Designing a minibinder for a DUF5872 domain-containing protein

How does a small protein grip a surface that is both oily and charged? This site on a DUF5872 domain-containing protein sets aromatic and aliphatic side chains among arginines and lysines, so a binder must cover nonpolar surface without leaving polar groups stranded.

Target sequence: MVKFKDYPDFKPNLTPKQVLRMGSFGGTYFRNINSGVTGKKHSGKTAIKEYPKDWFKGIDIEKKITSQTYDKNVNTYKVKCGSSLEDWESKDWIKKQDPYGWFQWYCRFYMGRRTKDDQRQIDRWSKIAGPKGRFRRNLMNKVIKSGKSYNDKSVSPVIRQVLQHWGYKLTKSHLDSYKKSR

Starting binder sequence: MTEEEILLDFALKADEVAKKRGGKGFQSPEQIKKAIKSLRKLGYAENMFNLPEEEKEEFYEEFYEEFLKSL

All structures here are computed, and every verdict rests on a predicted interface score, not a measured affinity. Each round makes replacements in the binder and is compared with the parent sequence, the best design so far.

1. Q: What happens with R40V in helix 2 and L51S in the loop after helix 3? A: The pair is predicted to impair binding. Binder L51 rests against target F135 and I159, while R40 only grazes target K127. The variant cannot be placed reliably on the target, and the loss of leucine's nonpolar contact is the likelier cause.

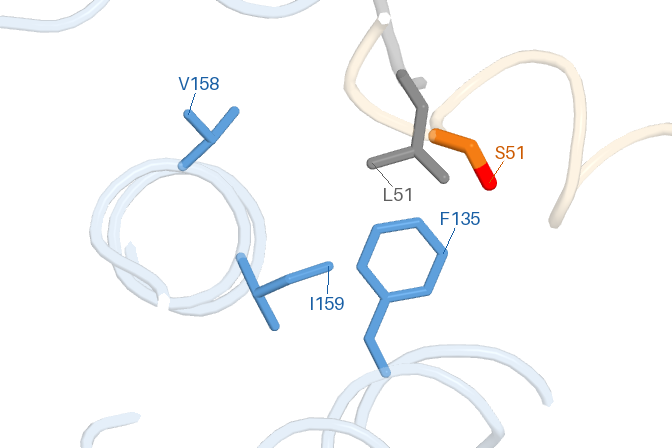
L51S beside target F135, V158 and I159, with the old side chain gray, the new one orange and target residues blue. Each close-up shows one of several predicted models, with close polar atoms joined by dashes; the text follows the consensus of the predictions, so the two can differ.

2. Q: How do N47Q and F49M, both in helix 3, fare? A: They are predicted to boost binding, and both enter the parent sequence. Binder Q47 keeps its contacts with target I128 and F135, reaches R134 and hydrogen bonds to the K127 backbone. Binder M49 gives up target K91 but still meets S83, D87, W88 and W93, adding backbone hydrogen bonding to S83. Nearby, binder N50 gains a hydrogen bond to target W166. Glutamine's reach and methionine's flexibility could each contribute.

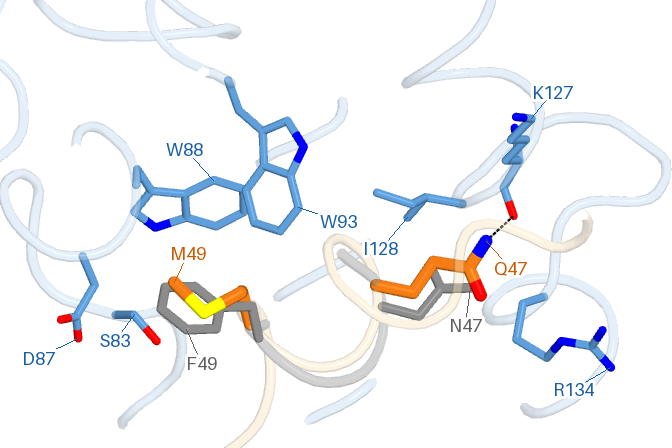
N47Q and F49M with target S83, D87, W88, W93, K127, I128 and R134.

3. Q: What does E55Q do in helix 4? A: It is predicted to be tolerated, with no gain, so E55 stays. Glutamate and glutamine both lie against target V158, suggesting that the charge matters little here.

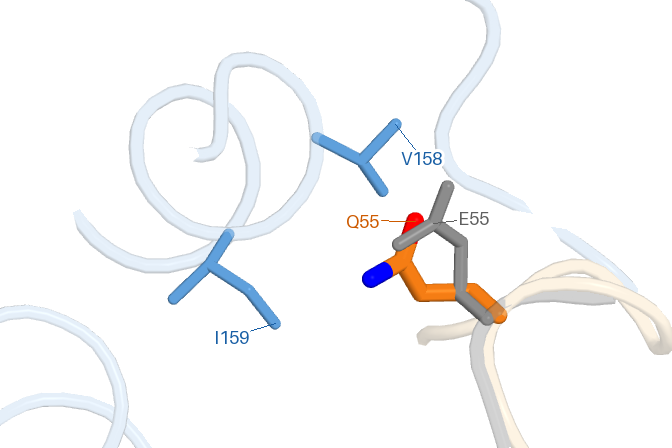
E55Q near target V158 and I159.

4. Q: What about P52M in the loop with E58Y in helix 4? A: The variant is expected to be a much weaker binder. In the parent sequence, P52 touches target V158, and E58 forms a hydrogen bond with target N138 and a salt bridge with K142. No dependable complex emerges afterward; losing either proline's rigidity or the charge pair could be responsible.

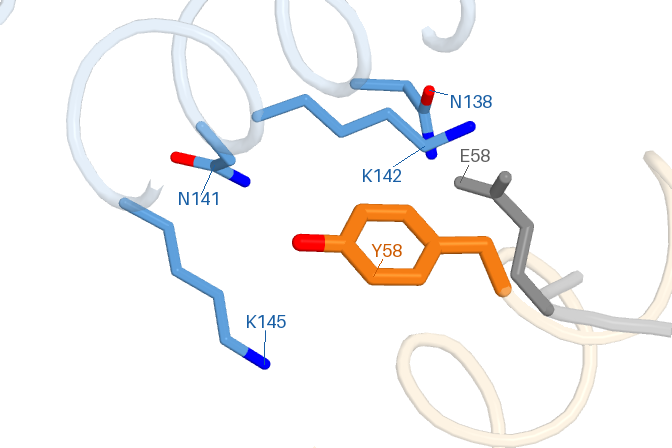
E58Y among target N138, N141, K142 and K145.

5. Q: Where do Y44E in helix 3 and F59A in helix 4 lead? A: They are predicted to diminish binding sharply. Binder Y44 lies along target R134 and hydrogen bonds to it, while binder F59 nestles among target R134, F135, N138 and I159. Removing both rings probably strips away much of this packing, and the variant's placement becomes uncertain.

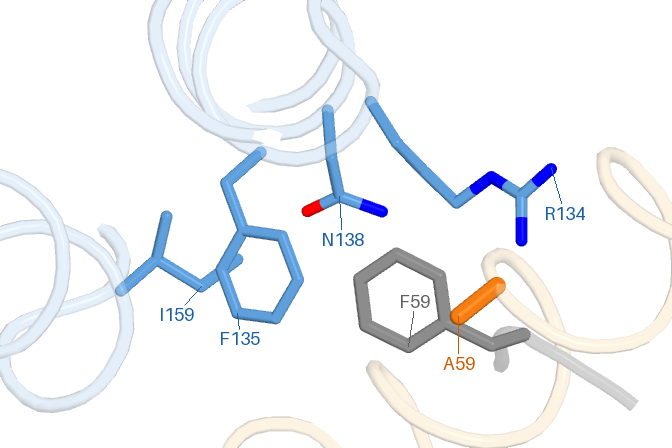
F59A facing target R134, F135, N138 and I159.

6. Q: What follows from N50V in helix 3 and E62F in helix 4? A: The result is far inferior by the score, with no trustworthy bound structure. Binder N50 sits against target W88, F135 and V162, hydrogen bonds to W166 and pairs its backbone with that of G82. Valine cannot make a side-chain hydrogen bond, and phenylalanine cannot replace the salt bridge from binder E62 to target R134. Either replacement may be costly.

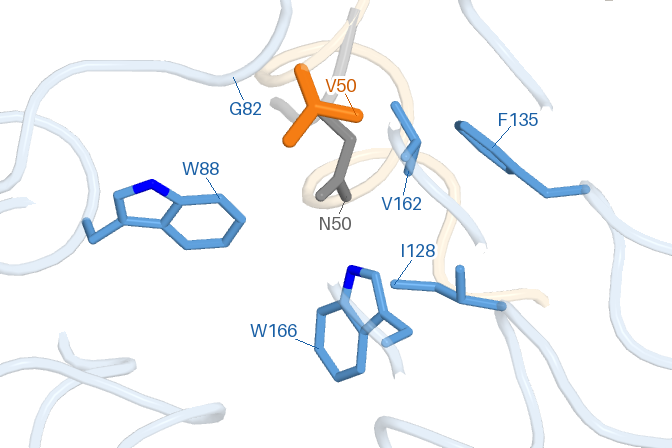
N50V surrounded by target G82, W88, I128, F135, V162 and W166.

7. Q: How does helix 3 respond to Y44Q and E46F? A: The combination is predicted to be severely damaging. Binder E46 contacts target W88, W93 and I128 while forming a salt bridge with R124. Phenylalanine brings bulk without that charge, and Y44Q removes the ring beside target R134. Both are plausible causes, but the new arrangement is too uncertain to inspect.

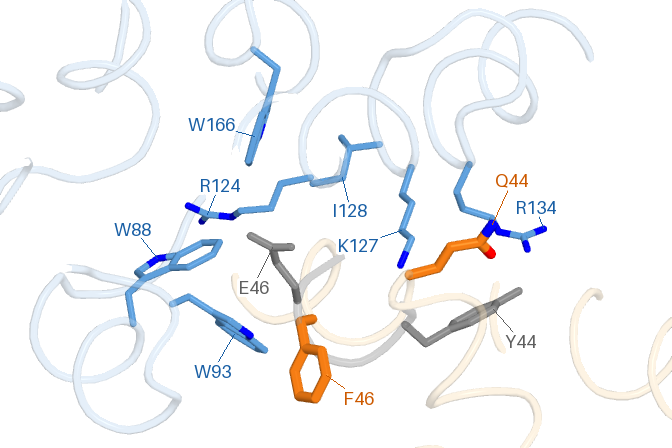
Y44Q and E46F overlaid on the parent pose, with target W88, W93, R124, I128 and R134.

8. Q: What comes of N50L with E55D? A: The pair is predicted to be tolerated, but brings no advantage and is not kept. Binder L50 retains the backbone bond to target G82 and fits against W88, I128, F135 and V162, so nonpolar contact may offset the missing hydrogen bond to W166. The shorter binder D55 only brushes target V158.

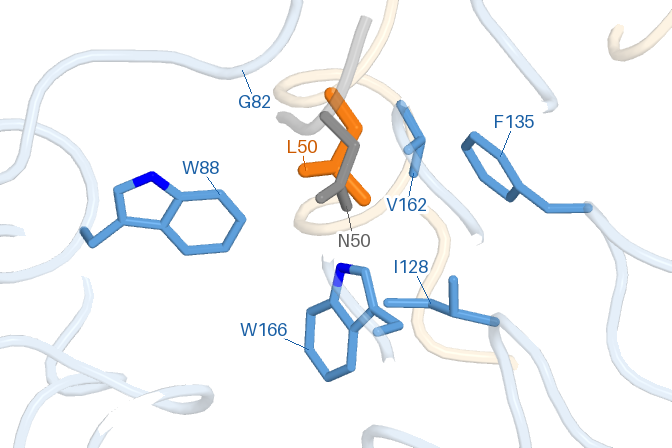
N50L with target G82, W88, I128, F135, V162 and W166.

9. Q: And M48W with N50T, both in helix 3? A: These are predicted to impair binding greatly, leaving no credible docking. Binder M48 touches target F135, where tryptophan may be too large. At binder position 50, threonine branches next to the backbone, like valine and unlike leucine, which may suit the helix or pocket poorly. Neither threonine nor valine is tested alone, so this remains an inference.

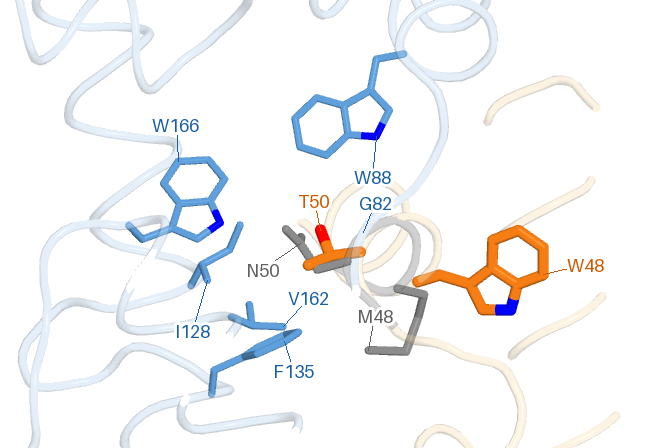
M48W and N50T near target G82, W88, I128, F135, V162 and W166.

10. Q: What is the effect of E46S and F59S? A: A far weaker binder is expected. Serine seems too small to reproduce either the contacts of binder E46 with the target tryptophans and R124 or those of binder F59 around target F135 and I159. Two separate patches change at once, and no reliable binding mode remains.

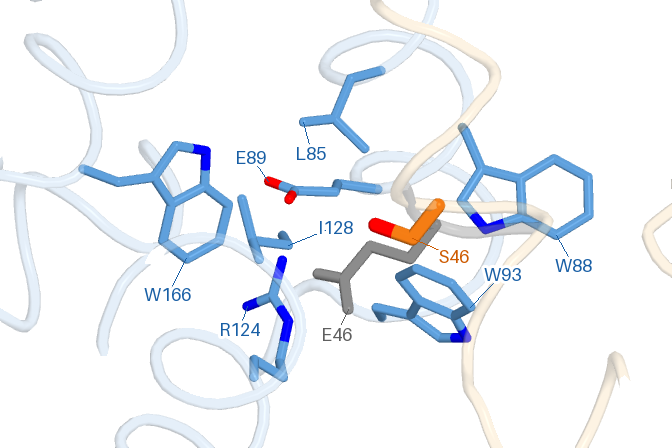
E46S with target W88, W93, R124, I128 and W166.

11. Q: How do M1R, at the binder's N terminus, and F59Q compare? A: They are inferior by the score. Binder R1 preserves the backbone hydrogen bond to target K91. Binder Q59 hydrogen bonds to target R134 and N138 but loses the ring's packing, including that on F135 and I159, and binder E58 loses its bond to target N138. The new polar contacts appear to be an incomplete substitute.

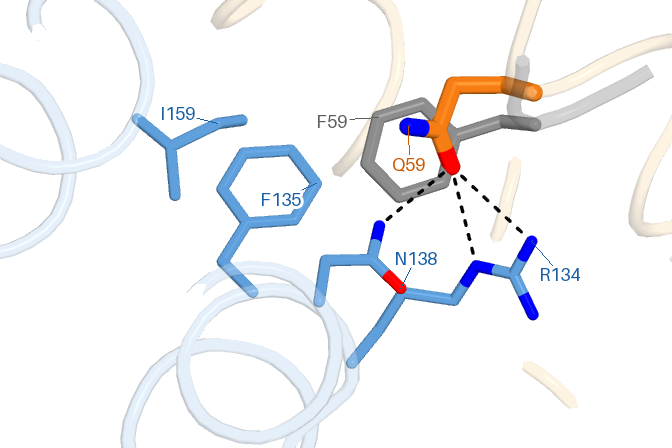
F59Q beside target R134, F135, N138 and I159.

12. Q: What do E46R and P52L bring? A: They are predicted to be highly damaging, and the bound geometry is unresolved. Arginine puts a positive charge where binder E46 pairs with target R124, plausibly turning attraction into repulsion. Leucine also removes the binder's loop proline beside target V158, so charge may not be the whole explanation.

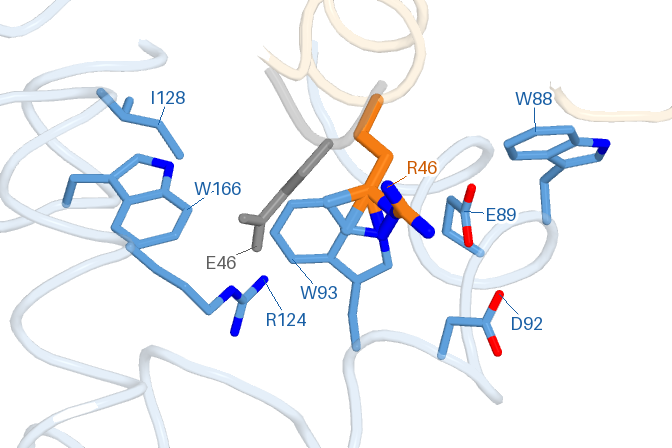
E46R among target W88, E89, D92, W93 and R124.

13. Q: What about L42F in helix 2 together with E46P? A: Binding is predicted to diminish steeply, with no convincing complex. Binder L42 makes only glancing contact with target K127 and R134. Proline removes the salt bridge to target R124 and may distort helix 3, making it the stronger suspect, although the added ring could also interfere.

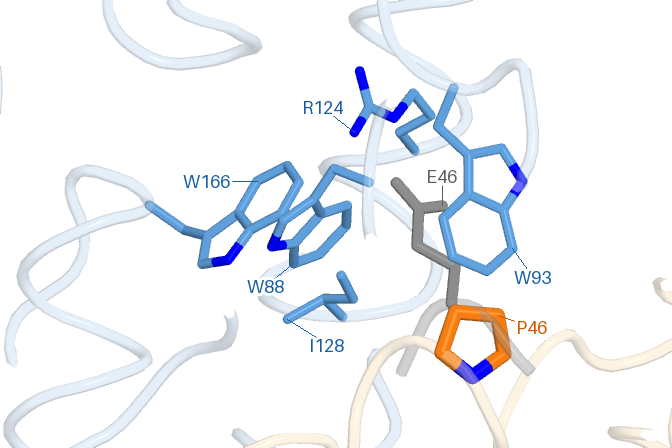
E46P overlaid on the parent pose, with target W88, W93, R124, I128 and W166.

14. Q: What does L71Q do at the binder's C terminus? A: It is predicted to be advantageous and joins the parent sequence. Neither residue has a persistent target contact. Elsewhere, binder E46 loses touch with target I128, and binder Q47 loses its hydrogen bond to target K127. The contacts do not explain the gain.

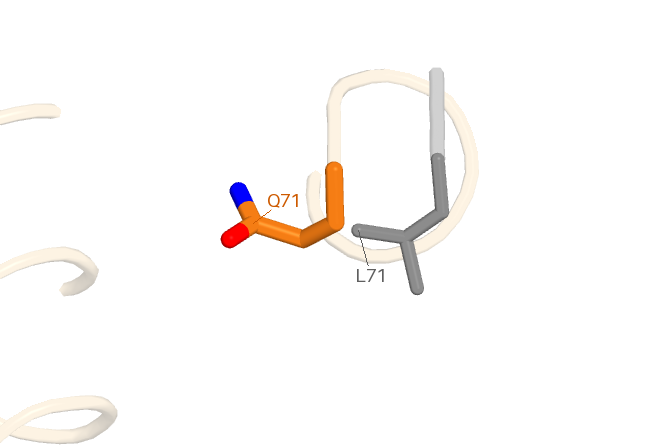
L71Q, with no target residue close enough to be drawn.

15. Q: How does Y44E fare alongside F59Y? A: The variant is far inferior by the score and cannot be positioned with confidence. Tyrosine keeps the ring at binder position 59 but may push a hydroxyl toward target F135 and I159. Glutamate at binder position 44 could in principle pair with target R134, yet it sacrifices the ring that lies there. The two effects cannot be separated.

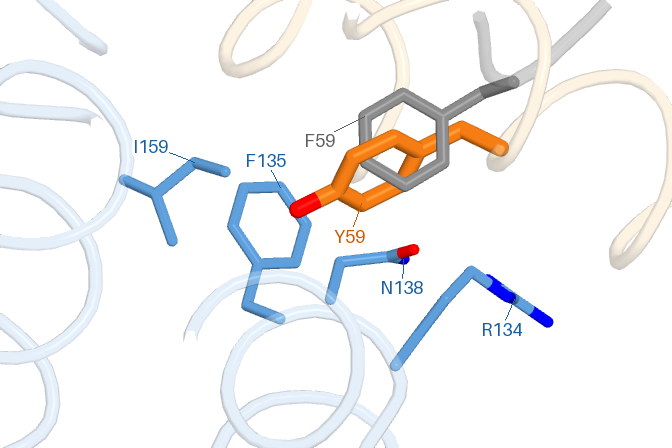
F59Y with target R134, F135, N138 and I159.

16. Q: What happens with I36V in helix 2 and N50Q? A: This is expected to be a much stronger binder, and it becomes the parent sequence. Binder Q50 keeps the hydrogen bonds to target G82 and W166 and now also presses against both, along with W88 and V162. Binder K41 and Q47 gain hydrogen bonds to target K127, though M49 loses its bonds to target S83. Glutamine's extra methylene may fill the pocket better. Binder position 36 makes no lasting target contact, but an indirect contribution remains possible.

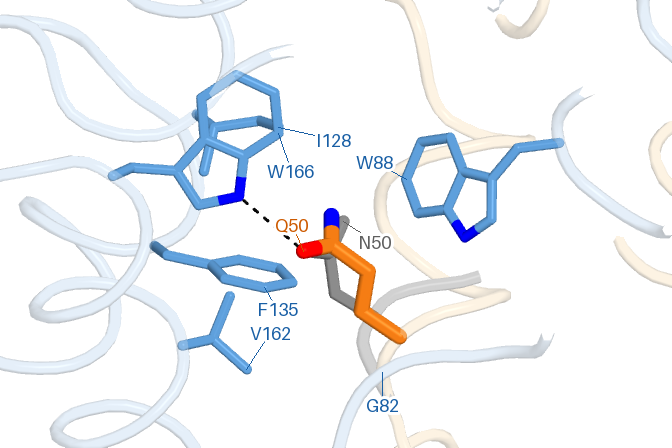
N50Q among target G82, W88, I128, F135, V162 and W166.

17. Q: What does E55D do by itself? A: The score is essentially unchanged, and the parent sequence stands. Aspartate still meets target V158, although binder P52 loses that contact. Side-chain length, like charge, seems to matter little at this position.

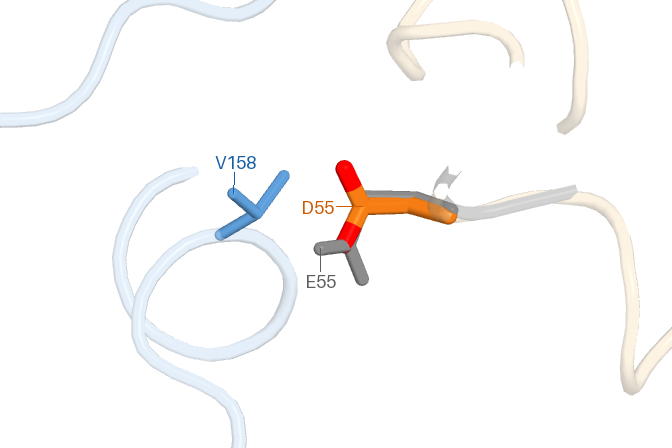
E55D next to target V158.

18. Q: What does Y44Q do by itself? A: It is predicted to impair binding severely and is not kept. Binder Q44 still hydrogen bonds to target R134 but no longer lies against it. Contacts from binder E3 to target W93 and packing of binder E46 on target R124 also disappear. This single replacement suggests that tyrosine's ring matters beyond its hydrogen bond, perhaps through a cation–π interaction.

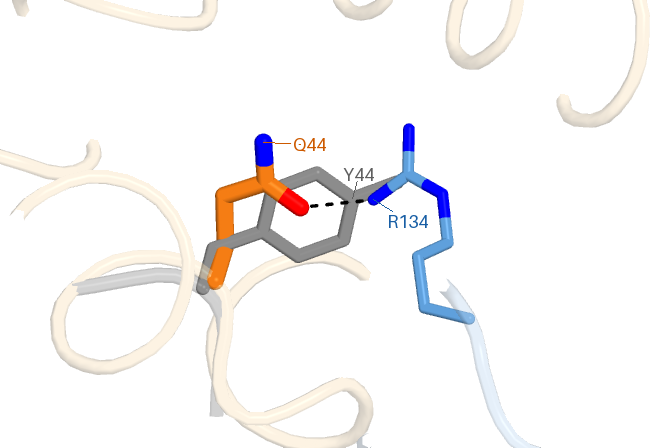
Y44Q next to target R134.

The best design overall carries I36V, N47Q, F49M, N50Q and L71Q. Its interface is modelled with confidence, and it is expected to be a far stronger binder than the starting design.

Final binder sequence: MTEEEILLDFALKADEVAKKRGGKGFQSPEQIKKAVKSLRKLGYAEQMMQLPEEEKEEFYEEFYEEFLKSQ

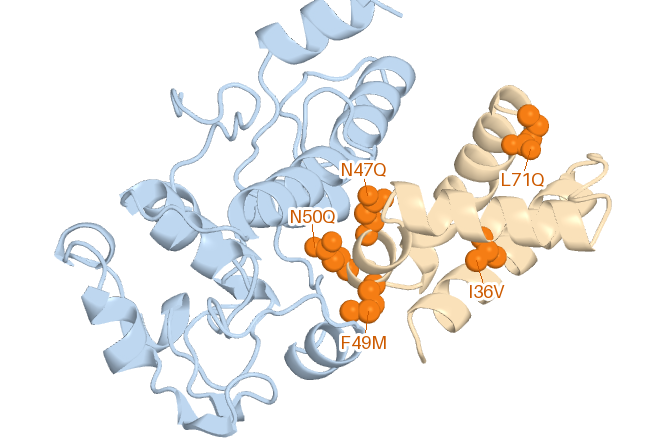
The final complex, with the target pale blue, the binder pale orange and side chains that differ from the start as orange spheres.

So what does this target want? The predictions favor a nonpolar center built from helix 3, the following loop and helix 4. On the binder, that means tyrosine at 44 against target R134, leucine at 51 and phenylalanine at 59 over target F135 and I159, and glutamine at 50 reaching target W166. Binder Q47 and M49 are favored as a pair. Acidic side chains meet the surrounding positive charge: binder E46 pairs with target R124, E58 with target K142, and E62 and E66 with target R134. Binder position 55 accepts glutamate, glutamine or aspartate.

The clearest thing to avoid is losing the ring at binder position 44. With less certainty, because the replacements come in pairs, the predictions also disfavor removing the acid at 46, placing valine or threonine at 50, giving up proline at 52, and making 51 or 59 smaller or more polar.